# Substitutions in a nanobody directed at a PTS EIIB type-2 domain

Target, a PTS EIIB type-2 domain-containing protein from Bacillota: MKRVIVACGTGMATSSMIAEKVRKVLDDNEVEYTLSQAQLSELDMYKEADLFVTAMRVEEDYGVPMVVGTPFLVGIGEAEAAEKIIDILKN

Starting nanobody (VHH): EVQLVESGGGLVKPGGSLRLSCAASGFTSLPDNNFWFRQAPGKEREFVSAILEGVLTDYADSVKGRFTISRDNAKNSLYLQMNSLRAEDTAVYYCVTIDLRGGTFYVYWGQGTLVTVSS

The two are predicted to dock like this:
Amino acid sequence: MKRVIVACGTGMATSSMIAEKVRKVLDDNEVEYTLSQAQLSELDMYKEADLFVTAMRVEEDYGVPMVVGTPFLVGIGEAEAAEKIIDILKN
Amino acid sequence: EVQLVESGGGLVKPGGSLRLSCAASGFTSLPDNNFWFRQAPGKEREFVSAILEGVLTDYADSVKGRFTISRDNAKNSLYLQMNSLRAEDTAVYYCVTIDLRGGTFYVYWGQGTLVTVSS
């Protein structure tokens, strides 16, 4: 069971768009997961997660692999982002 | 009909500055998620900068500290202030906006404006 956190600043609309795309990627690759949405300020509380997908670049190192979710918003580079997510979670 | 039109591109020497504008029409107000992307000759489009949720800004590492994204809601416009320009900033710059309507999101791209940084 992989724990995935999708994080954005203060609004849920952007993180919900990213989360929807990430769920499809994980479902299509038959990954067993939980997915929670959080604010970027809350990431300290999720250091035991398997992956963070963030709406913007984050400089802090939480010890959790991170993928920036911008490709899922704009529709460019989605395949590469999806490959990175799956590589992280299946290895 | 929705249109995004970029302007302000041109030829500039290294170390110079340019300000790109993106005029949005067909919206009551500019949607809250806005981006600049660029495409150099022979390369894929790459992320430059974003405003998310109307207020949160992000920048590619290669432009951080030199470029500033901003918006003017009264003019339905998005801007990119580019300082300390380098030859590697040469590209076509694209304005991008995401509009969420009726549970569906729509991605709009402008036609682009050319920025050339050369001696």
């Amino acid at each position: 069971m992989k724990r995935v956190i999708v994080a954005c600043g203060t609004g849920m609309a952007t993180s919900s768009m990213i989360a929807e795309k990430v769920r499809k990627v994980l479902d299509d690759n038959e990954v067993e997961y939980t997915l929670s949405q959080a604010q970027l300020s809350e990431l300290d509380m999720y250091k035991e997660a398997d992956l963070f997908v963030t709406a913007m670049r984050v400089e802090e190192d939480y010890g959790v692999p991170m993928v920036v979710g911008t490709p899922f918003l704009v529709g460019i580079g989605e395949a590469e982002a999806a490959e990175k997510i799956i590589d992280i979670l299946k290895n | 009909e929705v249109q995004l039109v970029e302007s302000g591109g041109g030829l500039v020497k290294p170390g110079g500055s340019l300000r790109l504008s993106c005029a949005a029409s067909g919206f009551t107000s500019l949607p809250d998620n806005n981006f600049w992307f660029r495409q150099a000759p022979g390369k894929e489009r790459e992320f430059v900068s974003a405003i998310l949720e109307g207020v949160l800004t992000d920048y590619a590492d290669s432009v951080k500290g030199r470029f500033t994204i901003s918006r003017d809601n009264a003019k339905n416009s998005l801007y990119l202030q580019m300082n300390s320009l380098r030859a590697e900033d040469t590209a076509v710059y694209y304005c991008v906006t995401i509009d969420l309507r009726g549970g569906t999101f729509y991605v709009y791209w402008g036609q682009g404006t050319l920025v050339t940084v050369s001696s």

All structures and binding effects described here were computed, and none was measured. Residues are numbered sequentially along each chain, not by an antibody scheme.

The site on the target comprised the Cys8–Gly11 segment, the adjoining helix bearing Ala13, Thr14 and Met17, the Ala55–Glu59 loop, and a largely hydrophobic patch of Thr70, Leu73, Val74 and Ile76. The starting nanobody's CDR2 met the segment and the loop, CDR1 and CDR3 spanned the helix and the patch, and framework residues also lay against the patch. Each design was built on and compared with the baseline, the best design up to that point.

## Glu53→Asp

Benchmarked against the starting baseline, the Glu53→Asp variant ranked lower for predicted binding. Glu53, in CDR2, had rested against target Cys8 and Gly11 and hydrogen-bonded to the backbone of Thr10 and Gly11. The variant gave no reliable structure. Aspartate keeps the charge but is a methylene shorter, and in this background it may have reached that backbone poorly.

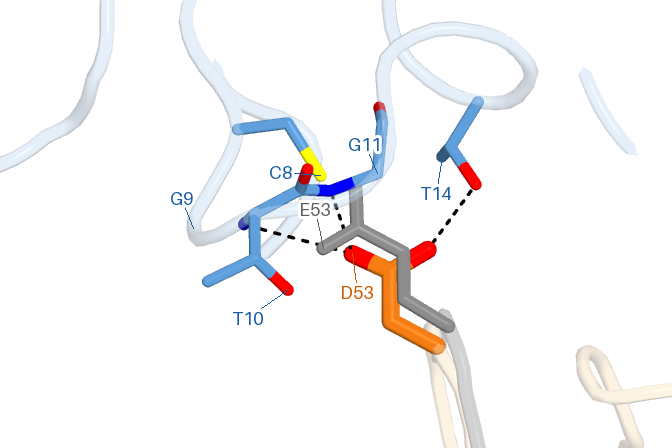
Glu53→Asp beside target Cys8–Gly11 and Thr14, with the old side chain gray, the new one orange and target residues blue. Each close-up shows one of several predicted models, with close polar atoms joined by dashes; the text goes by what most predictions agree on, which may be fewer bonds.

## Asp58→Ile

Predicted binding after Asp58→Ile was much weaker. Asp58, in CDR2, had lain against target Met56 and Arg57 and hydrogen-bonded to the Arg57 backbone. An isoleucine side chain cannot form that bond, a plausible cause, although the new complex could not be modelled with confidence.

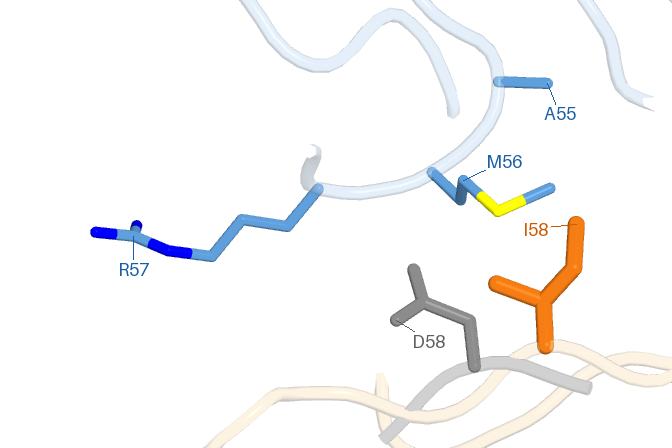
Asp58→Ile beside target Ala55, Met56 and Arg57.

## Ile98→Val

Per the model, Ile98→Val probably left recognition of the target intact. Ile98, in CDR3, had pressed against target Met17 and Leu73, whereas the smaller valine only grazed Leu73 and Val74. Binder Phe35 also lost contact with Leu73. The lighter packing appeared tolerable, but the baseline kept isoleucine.

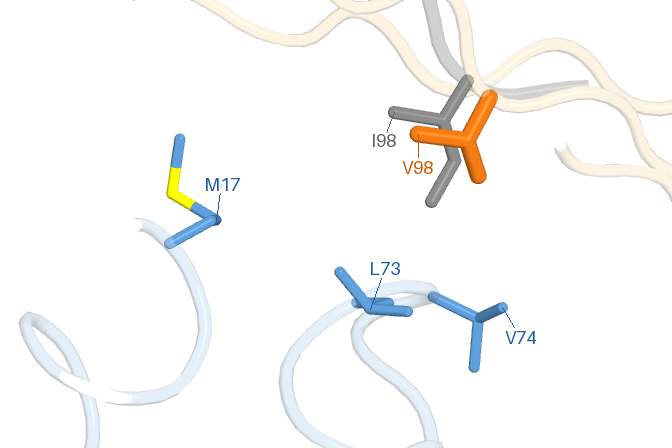
Ile98→Val near target Met17, Leu73 and Val74.

## Leu100→Phe

Leu100→Phe had essentially no effect on predicted binding. The ring, in CDR3, settled against target Ala13, which leucine had only brushed, and binder Glu53 gained packing with target Thr10. Binder Phe35, Phe47 and Leu56 lost contact with target Leu73, Thr70 and Gly9, respectively, perhaps offsetting those gains. Leucine was retained.

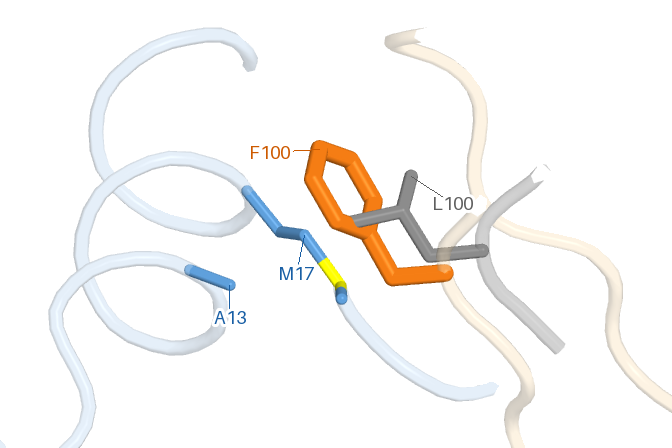
Leu100→Phe near target Ala13 and Met17.

## Thr104→Lys

The net prediction for Thr104→Lys was unaffected binding. Neither side chain at this CDR3 position engaged the target consistently, so the added charge presumably had no partner. The baseline was unchanged.

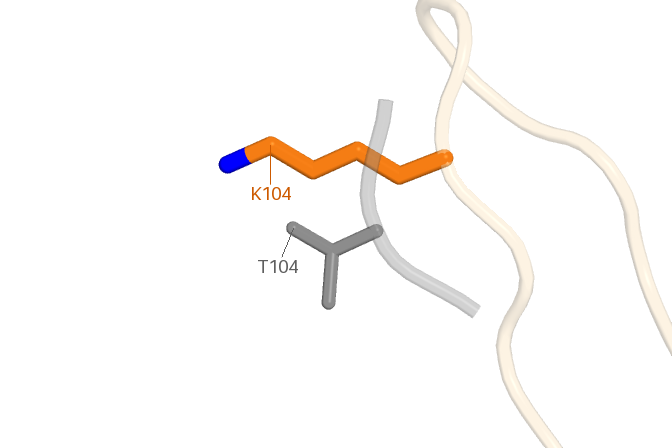
Thr104→Lys, with no target residue near enough to be drawn.

## Glu53→His

Compared with the baseline, the Glu53→His variant ranked lower for predicted binding. Its placement on the target was uncertain. A bulky, mostly neutral imidazole is probably a poor replacement for the carboxylate that had bonded to the backbone of target Thr10 and Gly11.

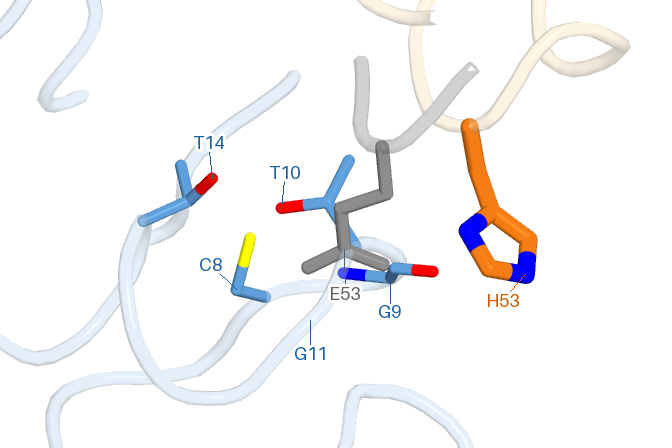
Glu53→His beside target Cys8–Gly11 and Thr14.

## Glu53→Ala

Computed binding after Glu53→Ala was much weaker. No dependable structure emerged, but a methyl group can make none of glutamate's hydrogen bonds to the target backbone. The loss exceeded those with aspartate and histidine, suggesting that polar side chains preserved part of the interaction.

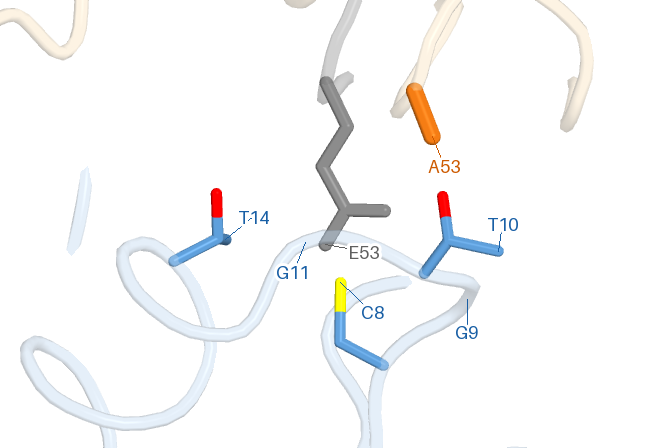
Glu53→Ala beside target Cys8–Gly11 and Thr14.

## Phe35→Val

According to the model, Phe35→Val probably impaired recognition of the target. This CDR1 ring had covered target Thr70, Leu73 and Val74. Valine is likely too small to span that surface, though the variant's own contacts could not be established.

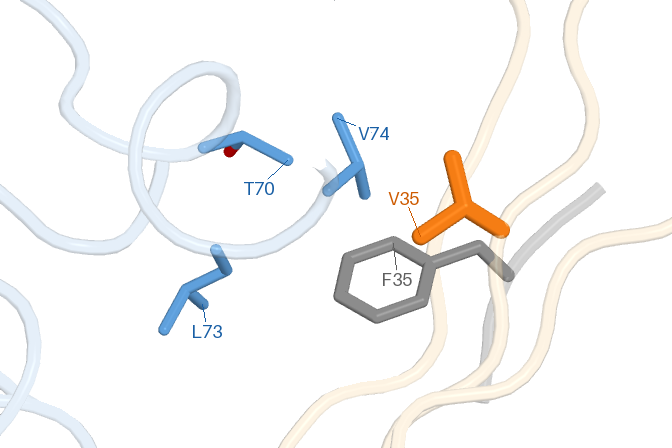
Phe35→Val facing target Thr70, Leu73 and Val74.

## Val107→Leu

Val107→Leu had no appreciable effect on modelled binding. Valine, in CDR3, had skimmed target Leu73 and Val74, and the longer leucine sat more firmly against Val74. Meanwhile, binder Leu56 lost contact with target Gly9. The substitution was not carried forward.

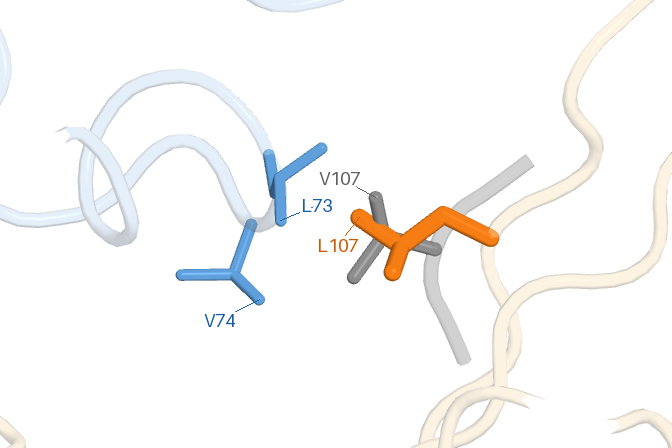
Val107→Leu near target Leu73 and Val74.

## Asn33→Tyr, Leu56→Val, Leu100→Phe and Phe105→Arg

The overall prediction for Asn33→Tyr, Leu56→Val, Leu100→Phe and Phe105→Arg together was poorer binding. In the baseline, Asn33 had hydrogen-bonded to target Thr14, Leu56 had contacted target Gly9 and Met56, Leu100 had brushed target Ala13, and Phe105 had leaned on target Met17. The new complex was too uncertain to interpret. Leu100→Phe had been neutral alone, but the loss could not be assigned to any one substitution.

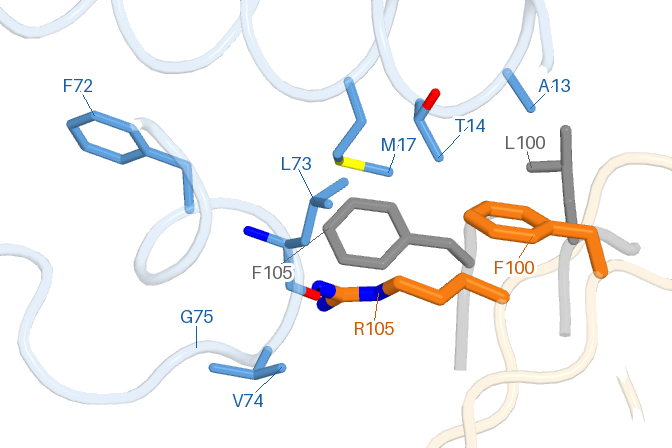
Phe105→Arg and Leu100→Phe with target Ala13, Thr14, Met17 and Phe72–Gly75.

## Leu52→Met

Set against the baseline, the Leu52→Met variant ranked about equally for predicted binding. Leucine, in CDR2, had rested on target Ala55, whereas the flexible methionine made only glancing contact with Thr14, Ala55 and Leu73. Binder Glu53 traded packing with target Cys8 for Thr10, and binder Phe35 and Phe47 lost target Leu73 and Thr70, respectively. The starting design remained the baseline.

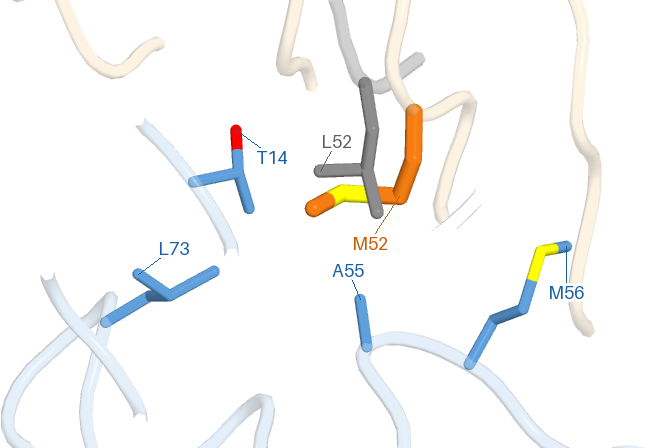
Leu52→Met among target Thr14, Ala55, Met56 and Leu73.

## Phe105→Arg

Predicted binding after Phe105→Arg alone was stronger, and this design became the baseline. The CDR3 arginine kept phenylalanine's contact with target Met17, added packing against Leu73 and hydrogen-bonded to the Leu73 backbone. Binder Leu100 gained contact with target Thr14.

A long aliphatic stem with a hydrogen-donating tip appeared to suit this surface. The benefit seemingly outweighed both the nearby positive charge of target Lys21 and the loss of contacts from binder Phe35, Phe47 and Leu56 to target Leu73, Thr70 and Gly9.

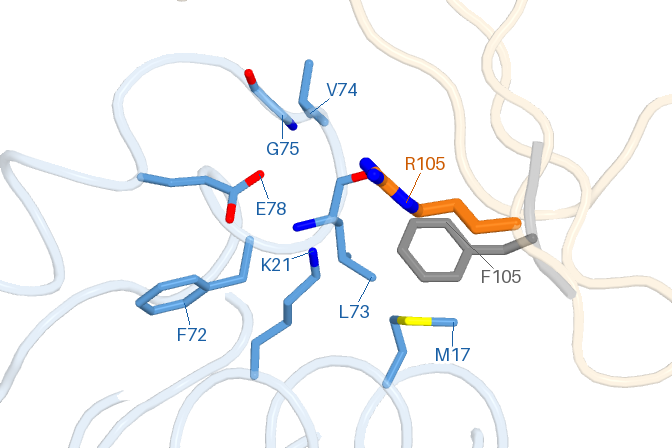
Phe105→Arg with target Met17, Lys21, Phe72–Gly75 and Glu78.

## Asp58→Glu

Per the model, Asp58→Glu probably impaired recognition of the target. Glutamate kept the hydrogen bond to the backbone of target Arg57, but its packing moved from Met56 to Arg57. Together with the isoleucine result, this suggested that both the polarity and the short reach of aspartate mattered.

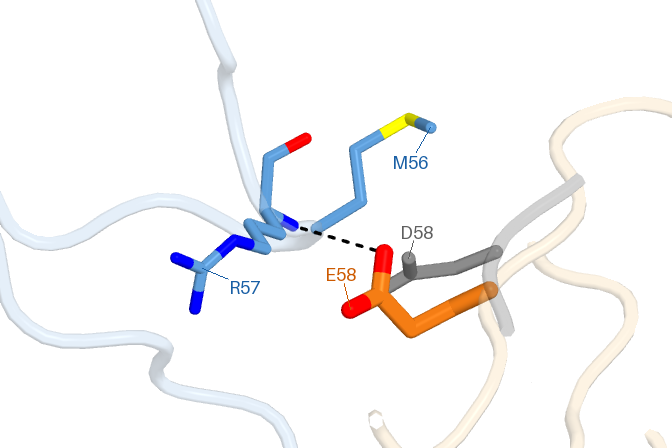
Asp58→Glu beside target Met56 and Arg57.

## Arg101→Glu

Arg101→Glu had essentially no effect on computed binding. Neither residue made a lasting contact with the target from this CDR3 position. Binder Glu44 no longer lay near the like charge of target Glu80, without evident benefit, and Arg101 was retained.

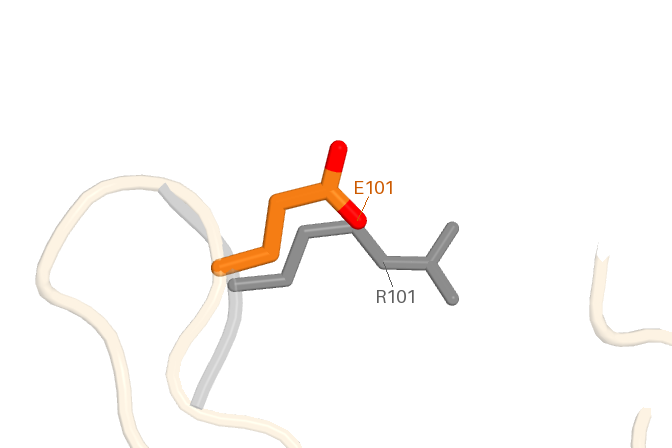
Arg101→Glu, with no target residue close enough to appear.

## Leu100→Lys

The net prediction for Leu100→Lys was improved binding, and the substitution joined Arg105 in the baseline. Leucine had contacted target Ala13 and Thr14, whereas lysine lay against Met17. Binder Phe35 and Phe47 regained target Leu73 and Thr70, binder Arg105 lost its packing with Leu73, and binder Glu44 was no longer close to target Glu80. Lysine formed no salt bridge, so the gain may have come from redistributed packing.

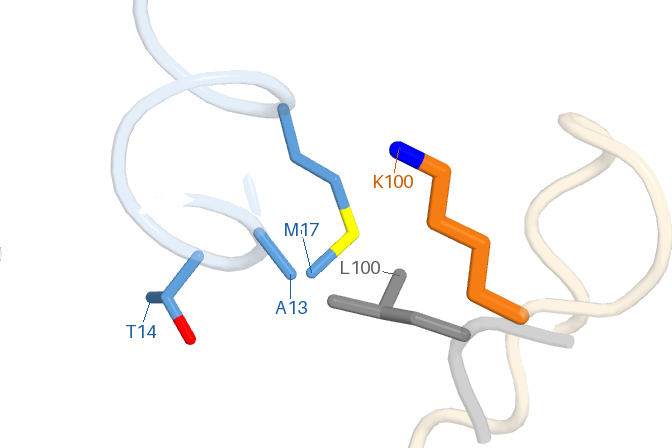
Leu100→Lys near target Ala13, Thr14 and Met17.

## Arg105→Asp

Benchmarked against the baseline, the Arg105→Asp variant ranked far lower for predicted binding. Arginine had contacted target Met17 and hydrogen-bonded to the backbone of Phe72 and Leu73. The variant yielded no trustworthy structure. Although its charge would complement target Lys21, aspartate is short and cannot donate those bonds, which probably mattered more.

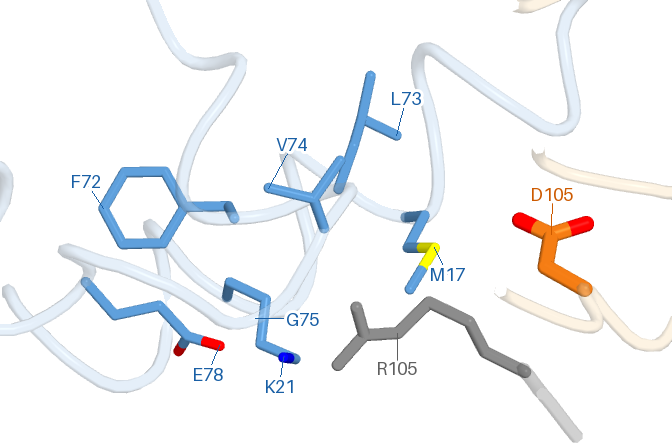
Arg105→Asp with target Met17, Lys21, Phe72–Gly75 and Glu78.

## Phe35→Thr, Leu52→Ile, Thr57→Met and Lys100→Val

Modelled binding after Phe35→Thr, Leu52→Ile, Thr57→Met and Lys100→Val was much weaker. Thr35 kept none of the ring's contacts with target Thr70, Leu73 and Val74, and binder Phe47 also lost Thr70. Ile52 only grazed target Ala55, where leucine had packed, and Leu73. Position 57 stayed in marginal contact with target Met56.

Val100 contacted target Ala13 as well as Met17, and binder Arg105 gained a salt bridge to target Glu78, but these did not compensate. Loss of the Phe35 ring would fit the earlier valine result, although this design did not isolate it.

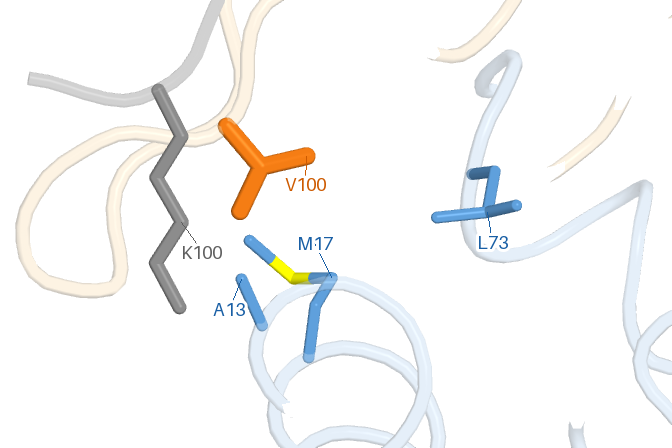
Lys100→Val near target Ala13, Met17 and Leu73.

## Leu52→Ile, Glu53→Asp, Ile98→Val and Lys100→Leu

According to the model, Leu52→Ile, Glu53→Asp, Ile98→Val and Lys100→Leu together probably enhanced recognition of the target, and all were carried forward. Packing at position 52 moved from target Ala55 to Thr70, which binder Phe47 released. Glu53 had lain against target Cys8, Gly9 and Gly11 and bonded to the backbone of Thr10 and Gly11. Asp53 instead hydrogen-bonded to the backbone of Gly9 and Gly11, and to Thr14.

Val98 preserved the baseline's contacts with target Leu73 and Val74, and the restored Leu100 covered target Ala13 and Thr14 as well as Met17. Binder Arg105 exchanged its hydrogen bond to target Leu73 for packing and formed a salt bridge with Glu78.

No single substitution could be credited. In earlier backgrounds, Asp53 had been unfavorable, Val98 neutral and Leu100 inferior to lysine, so their effects probably depended on the surrounding residues.

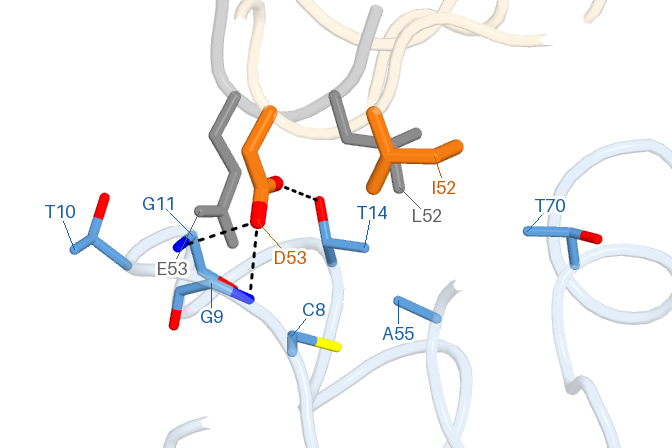
Glu53→Asp and Leu52→Ile with target Cys8–Gly11, Thr14, Ala55 and Thr70.

## Leu52→Ile, Glu53→Asp, Ile98→Val and Phe105→Arg relative to the start

The best design overall differed from the start by these substitutions. It ranked far above the start for predicted binding, and its interface was modelled with moderate confidence.

Final nanobody: EVQLVESGGGLVKPGGSLRLSCAASGFTSLPDNNFWFRQAPGKEREFVSAIIDGVLTDYADSVKGRFTISRDNAKNSLYLQMNSLRAEDTAVYYCVTVDLRGGTRYVYWGQGTLVTVSS

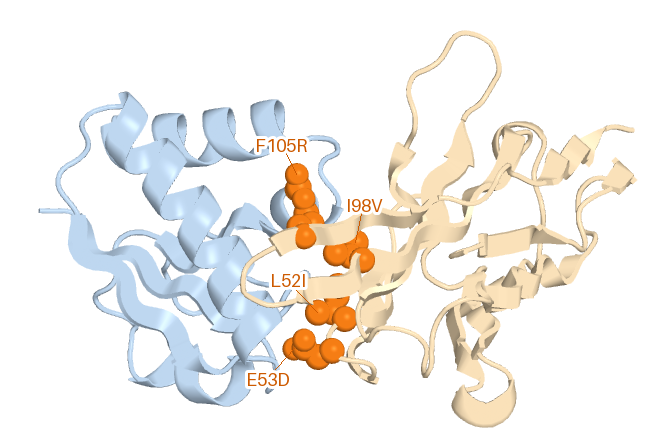
The whole final complex, with the target pale blue, the binder pale orange and side chains that differ from the start as orange spheres.

## What the predictions favored

In CDR2, the predictions favored acidic side chains that hydrogen-bond to the target backbone. Binder position 53 was best served by a carboxylate facing target Gly9–Gly11: glutamate in the starting background, or aspartate in the final combination. Histidine and especially alanine were disfavored. At position 58, aspartate suited target Met56 and Arg57 better than glutamate and far better than isoleucine.

Over the target's hydrophobic patch, the predictions favored a large aromatic residue at binder position 35, since both designs with a smaller residue there fared worse. Binder Phe37, Ile52, Val98, Val107 and Trp109 completed that cover, and positions 52, 98 and 107 tolerated conservative hydrophobic exchanges. The hydrogen bond from binder Asn33 to target Thr14 and the salt bridge from binder Lys64 to target Glu59 appeared in both the starting and final designs, but neither was tested alone.

In CDR3, the predictions favored arginine at position 105, long enough to lie along target Met17 while reaching the backbone around Phe72 and, in the final design, the Glu78 side chain. Aspartate there was strongly disfavored despite the nearby target Lys21. Position 100 accepted leucine or lysine against the target helix, depending on context, while charge changes at positions 101 and 104, which did not engage the target, offered no predicted benefit.